Researcher: The target is the dinitrogenase iron-molybdenum cofactor biosynthesis domain-containing protein from Piscirickettsiaceae.

Target sequence: MKIAFSSPNGKTLAGHAGKCPGFVVMEVKEGDVTSSLRVKLAKDQVFSQLAGPLSALPEHPLQGIDKLVTKGCGEGLVRRLASDGIEVIVTDVDTPEAFMETLTKV

Starting nanobody sequence: EVKLVESGGGLVQPGGSLRLSCAASGRIFSIDSMGWYRQTPGKQRDLVAGIFSDGSTRYGDSVKGRFTISRDNTKNTVYLQMNSLKPEDTAVYYCAALLYLEGDLTLRQYWGQGTQVTVSS

Modeller: Every structure and every effect on binding described here comes from computation, not experiment.

Researcher: With the starting nanobody as the reference, what does S33R in CDR1 do, numbering each chain sequentially?

Modeller: The binder's S33 rests against target L103 and hydrogen-bonds to its backbone. With arginine, the mutant is less likely to bind, by the model. It has no reliable placement on the target, so its contacts are unknown, but a long, charged side chain may fit poorly so close to L103.

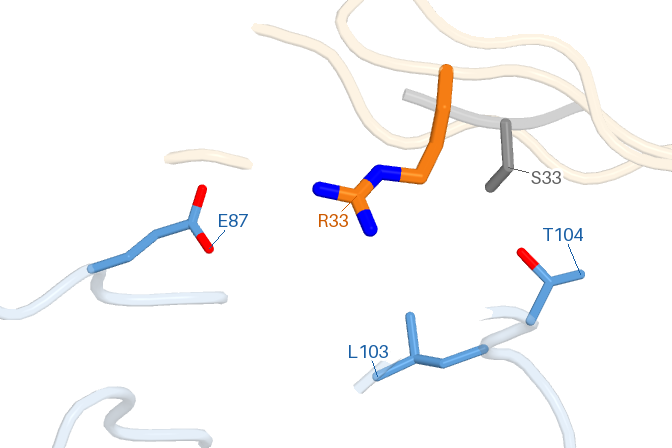
S33R, with the old side chain in gray, the new one in orange, and target E87, L103 and T104 in blue. Dashes in these pictures mark polar contacts in a single prediction; the text goes by what most predictions agree on, which may be fewer bonds.

Researcher: What about M34W together with F52Y?

Modeller: M34 in CDR1 only grazes target L103, while F52 in CDR2 lies against target L103, T104 and K105. The pair gives a predicted loss, with no dependable bound structure. Both substitutions add bulk, and either could be responsible.

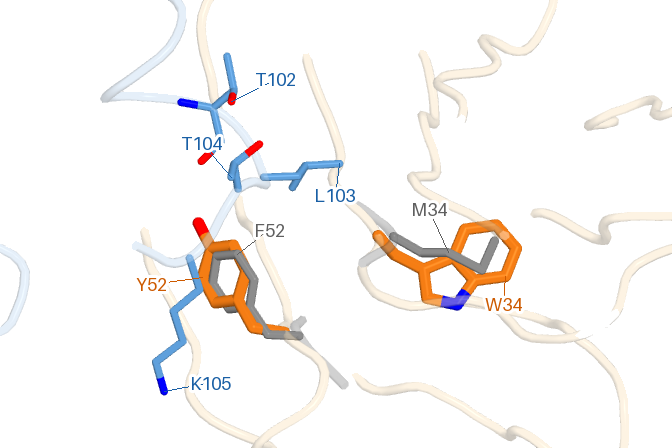
F52Y and M34W, laid onto the reference pose, near target T102, L103, T104 and K105.

Researcher: And A96V, at the start of CDR3?

Modeller: A96 makes marginal contact with target L103. Valine makes binding less likely in the model, and the complex is uncertain. Its branched side chain may need more room than there is, though so faint a contact explains little.

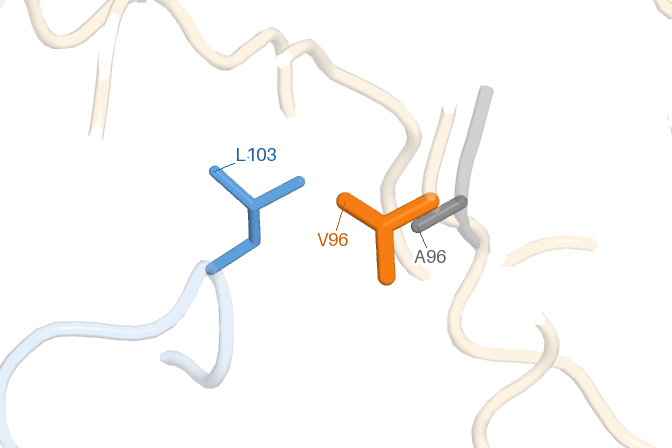
A96V beside target L103.

Researcher: What happens with F52G alone?

Modeller: That removes the ring lying along target L103, T104 and K105, and the result is a predicted loss. No clear binding mode emerges. Glycine presumably gives up the packing and may also loosen CDR2.

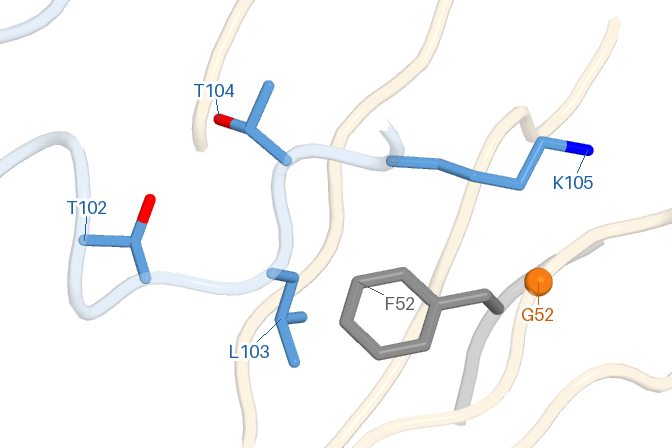
F52G with target residues T102 through K105.

Researcher: How do S33T and S56I fare together?

Modeller: Both serines form hydrogen bonds, S33 to the target's L103 backbone and S56, in CDR2, to target K105. The model rates this mutant less likely to bind and cannot place it with confidence. Threonine keeps a hydroxyl but adds a branch, and isoleucine has no hydroxyl; their effects cannot be separated.

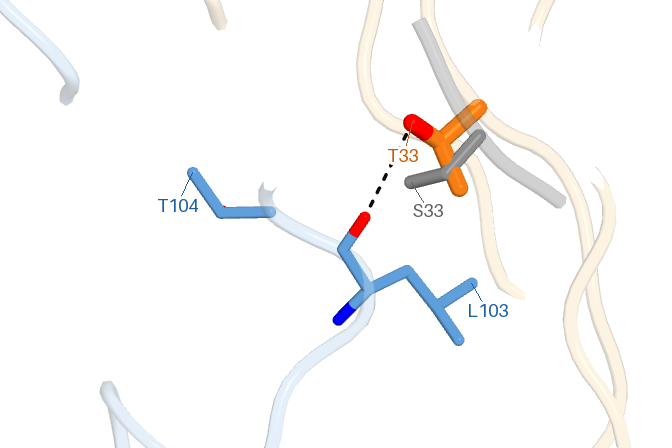
S33T next to target L103 and T104.

Researcher: Suppose CDR2 takes D54E and R58S.

Modeller: D54 forms a salt bridge with target K105. R58 hydrogen-bonds to the target backbone at M100 and T102 and leans on E101. A loss is predicted, without a trustworthy pose. Glutamate keeps the negative charge at a longer reach, while serine is probably too short to replace arginine, so either might disturb these bonds.

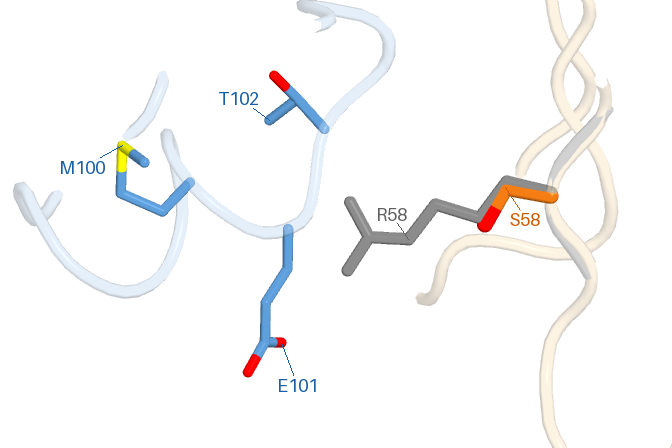
R58S, laid onto the reference pose, with target M100, E101 and T102.

Researcher: What of S33R, D54S and T106V combined?

Modeller: S33 contacts target L103, D54 pairs with target K105, and T106 in CDR3 sits against V88 and V90 on a target strand. This is a predicted loss, with the contacts unresolved. S33R is already unfavorable alone, so the mutant says little about the other two.

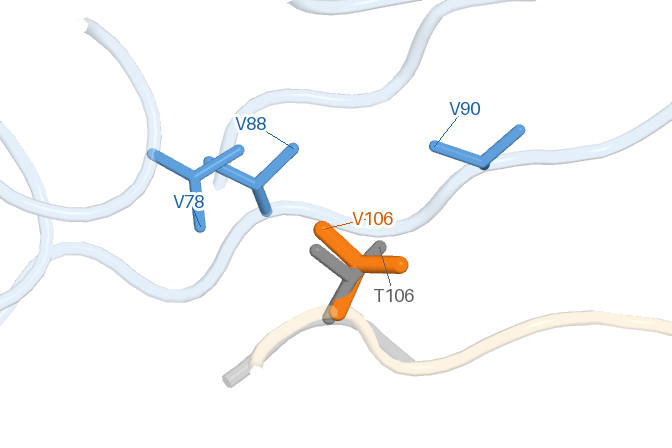
T106V among target V78, V88 and V90.

Researcher: What does L98W do in CDR3?

Modeller: L98 touches target L103 and T104. Tryptophan leaves the nanobody less likely to bind, by the model, and without a settled position. Its broad double ring may be the wrong shape for this spot, at least in this reference.

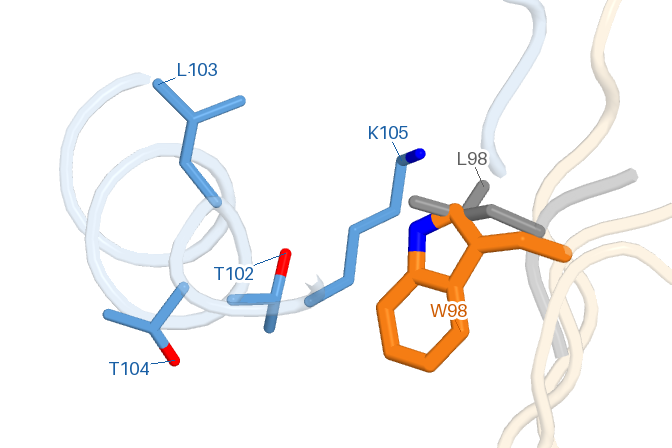
L98W near target T102, L103, T104 and K105.

Researcher: And D32Y with F52E and T106L?

Modeller: D32 in CDR1 has no consistent partner, F52 covers target L103 through K105, and T106 meets target V88 and V90. Together the substitutions bring a predicted loss and no convincing complex. Losing the ring at binder position 52 is a plausible cause, given F52G, but it is not isolated here.

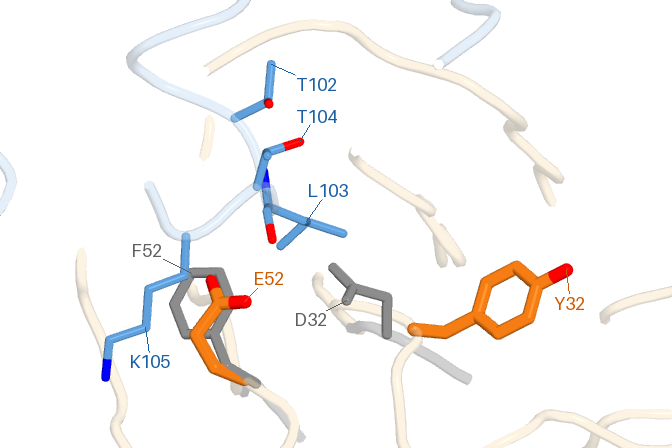
F52E and D32Y, laid onto the reference pose, beside target T102 through K105.

Researcher: How about D54S and R58N?

Modeller: These replace the binder's salt bridge partner for target K105 and the arginine that reaches the target's M100 and T102 backbone. Binding becomes less likely, by the model. The new geometry is uncertain, but shorter, neutral side chains may fail to maintain those polar links.

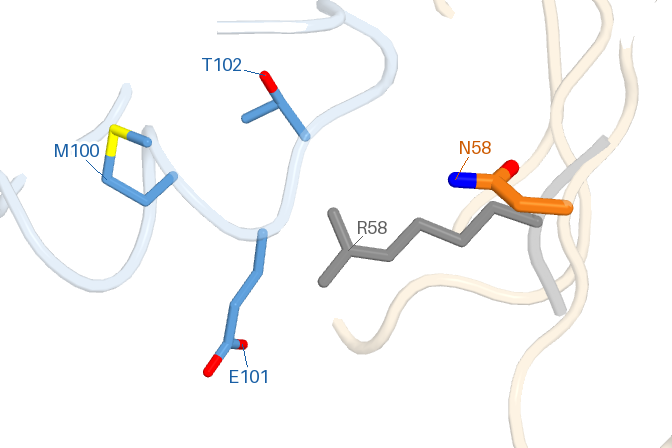
R58N with target M100, E101 and T102.

Researcher: What comes of G50E plus L98Y?

Modeller: G50 in CDR2 just brushes target L103, and L98 rests on target L103 and T104. The prediction is a loss, with no reliable arrangement to inspect. Glutamate could push a charge against the target's leucine, though the pair cannot show what tyrosine does alone.

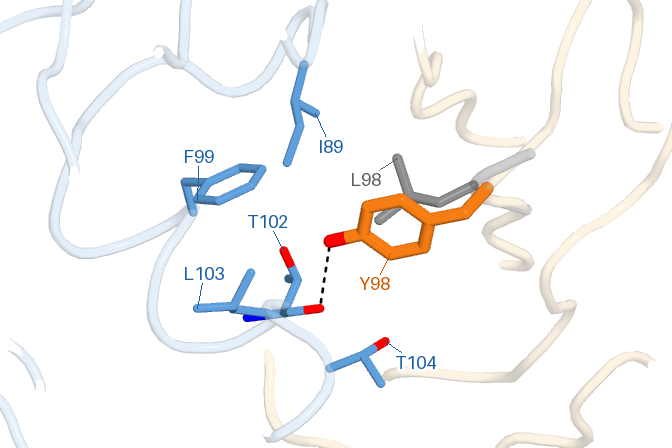
L98Y with target I89, F99, T102, L103 and T104.

Researcher: And M34L, G50Y and T106F?

Modeller: M34 and G50 lie at the fringe of target L103, while T106 contacts target V88 and V90. By the model, this mutant is less likely to bind, and its placement is unclear. Either new ring might crowd the interface, and M34L cannot be excluded.

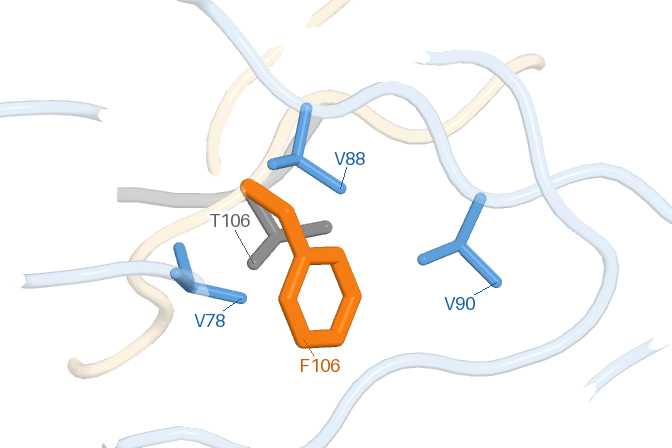
T106F near target V78, V88 and V90.

Researcher: What does L105V change?

Modeller: L105 in CDR3 lies against R79 on a target helix. Valine produces a predicted loss, so the starting design remains the reference. There is no firm pose, but the shorter side chain may not reach the nonpolar stem of that arginine.

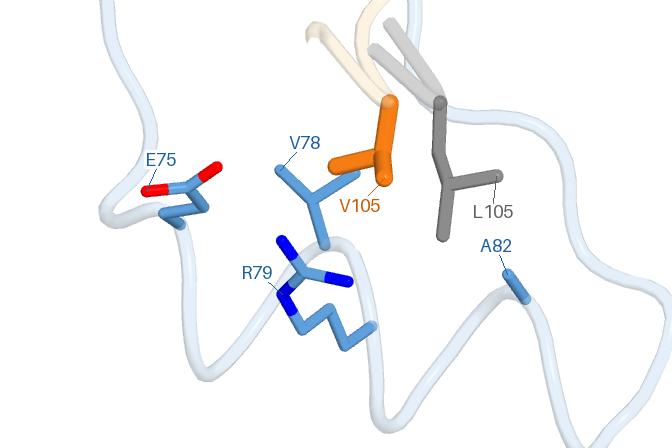
L105V beside target E75, V78, R79 and A82.

Researcher: What about T106A alone?

Modeller: T106 sits against target V88 and V90. Alanine gives a large predicted gain, and this mutant becomes the reference. A106 contacts target V78, while the binder's R108 gains packing against target V90, and its Q109 against target T91. Neighbouring binder residues L107 and Q109 pair backbone to backbone with the target strand, so a small, nonpolar side chain probably lets this stretch settle more closely among the valines.

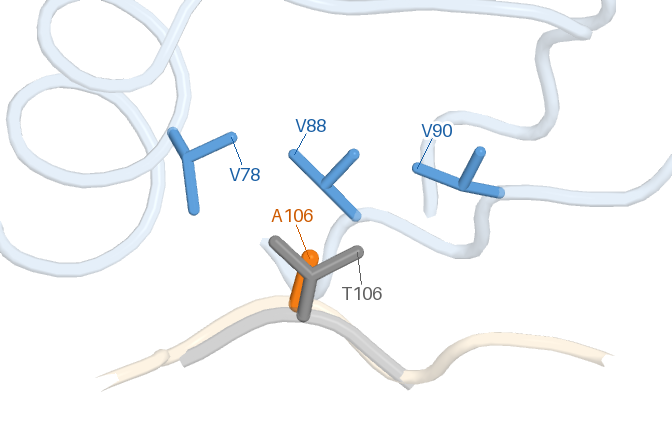
T106A with target V78, V88 and V90.

Researcher: On that reference, what do A96D and A97W do?

Modeller: In CDR3, A96 scarcely reaches target L103, and A97 has no lasting target contact. The mutant is far less likely to bind, by the model. Neither new residue engages the target steadily. Binder S33 loses its hydrogen bond to target L103, framework Y37 loses its packing on that leucine, and binder L98 separates from target T104. The damage therefore looks indirect, perhaps from charge or bulk distorting the base of CDR3.

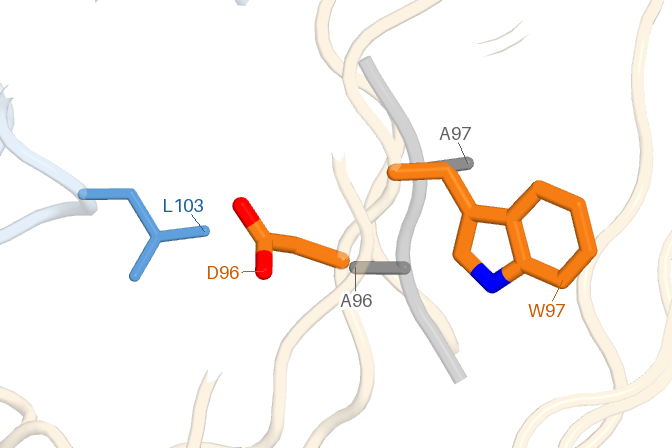
A96D and A97W near target L103.

Researcher: And F52E with A106V?

Modeller: F52 lies along target L103 through K105, and A106 touches target V78. The predicted loss is large, and no credible pose remains. That fits a preference for a ring at binder position 52 and a small residue at 106, although their shares are unknown.

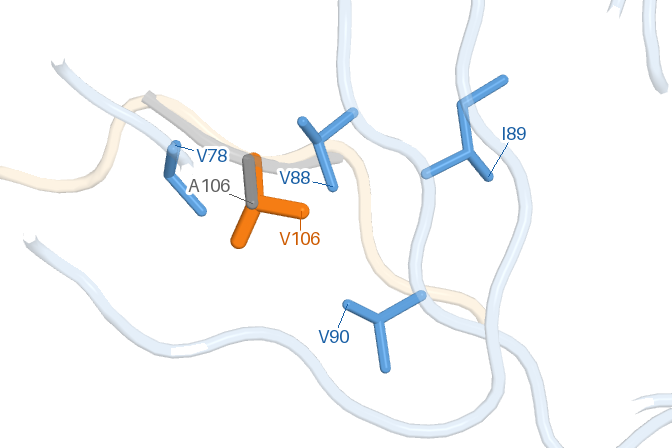
A106V among target V78, V88, I89 and V90.

Researcher: How does the combination of F52H, S56W and R108I fare?

Modeller: F52 contacts target L103 through K105, S56 hydrogen-bonds to target K105, and R108 in CDR3 rests on target V90. This mutant is more likely to bind, by the model, and becomes the reference. H52 and W56 both lie against target K105, and I108 keeps the V90 contact. Binder R58 regains a hydrogen bond to the target's M100 backbone, while binder S33 loses its bond to L103. The two rings may suit the lysine's long stem and positive tip, but no single substitution can take the credit.

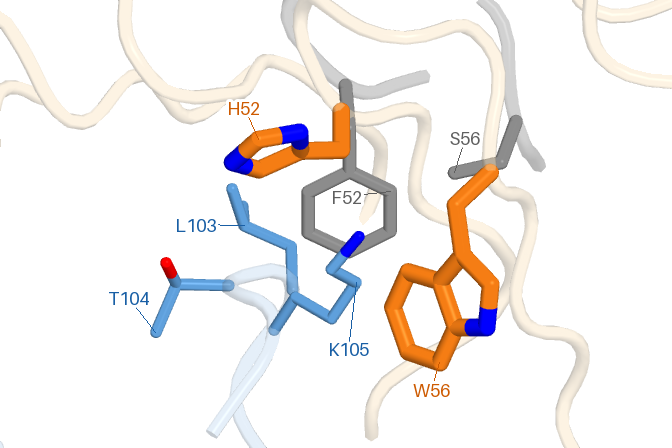
F52H and S56W with target L103, T104 and K105.

Researcher: From there, what do L98Y and I108R do?

Modeller: In this reference, L98 touches target T104 and I108 touches target V90. The pair yields a predicted gain and is carried forward. Y98 nestles against target I89, T91, F99, L103 and T104 and hydrogen-bonds to T91, while the restored R108 still meets V90. Binder R58 and Q109 add hydrogen bonds to the target backbone at E101 and D92 respectively, and binder L105 reaches target A82.

Tyrosine plausibly fills a mostly nonpolar hollow with a partner for its hydroxyl, though I108R may contribute too. The earlier loss with L98Y involves G50E and a different reference, which may explain the contrast.

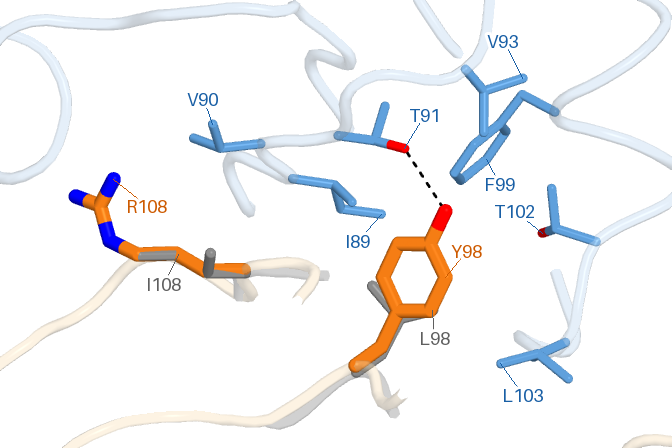
L98Y and I108R with target residues including I89, V90, T91, F99 and L103.

Researcher: Which design is best overall?

Modeller: The one carrying F52H, S56W, L98Y and T106A. By the model, it is far more likely to bind than the start, and its interface is predicted with confidence.

Its sequence: EVKLVESGGGLVQPGGSLRLSCAASGRIFSIDSMGWYRQTPGKQRDLVAGIHSDGWTRYGDSVKGRFTISRDNTKNTVYLQMNSLKPEDTAVYYCAAYLYLEGDLALRQYWGQGTQVTVSS

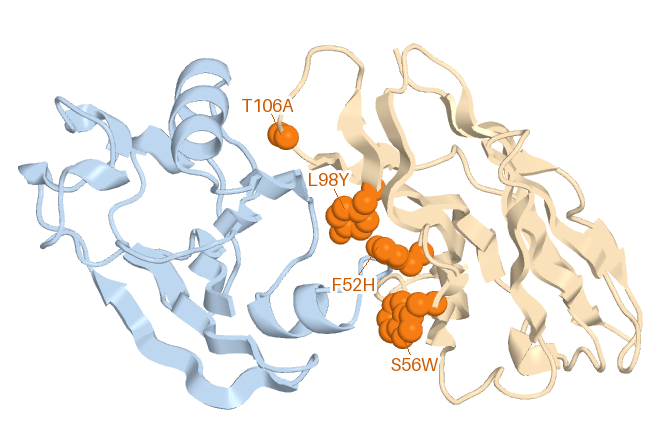
The whole complex, with the target in pale blue, the binder in pale orange, and the side chains that differ from the start as orange spheres.

Researcher: So what does this target want from a binder?

Modeller: The predictions favor a CDR3 that runs along the target's strand, with binder L107 and Q109 bonding to the backbone of target V88 and V90. The clearest preference is for alanine over threonine at binder position 106. Beside it, leucine does better than valine at 105, facing target R79 and A82. Binder Y100 and W111 add hydrogen bonds to target E87 and D92, though neither is varied here.

Around target L103, the favored design keeps the binder's small S33 and its framework Y37 and L47, with tyrosine at 98 spanning from that leucine to the strand. Target K105 is met by rings at binder positions 52 and 56 and the negative charge of D54, while binder R58 reaches the target backbone from M100 to T102. Support for H52, W56 and Y98 comes only from combined substitutions.

The predictions disfavor arginine at binder position 33, glycine at 52, valine at 96 and tryptophan at 98. With less certainty about the individual cause, they also argue against bulk or charge at 50, 96 and 97, larger residues at 106, and shortening R58.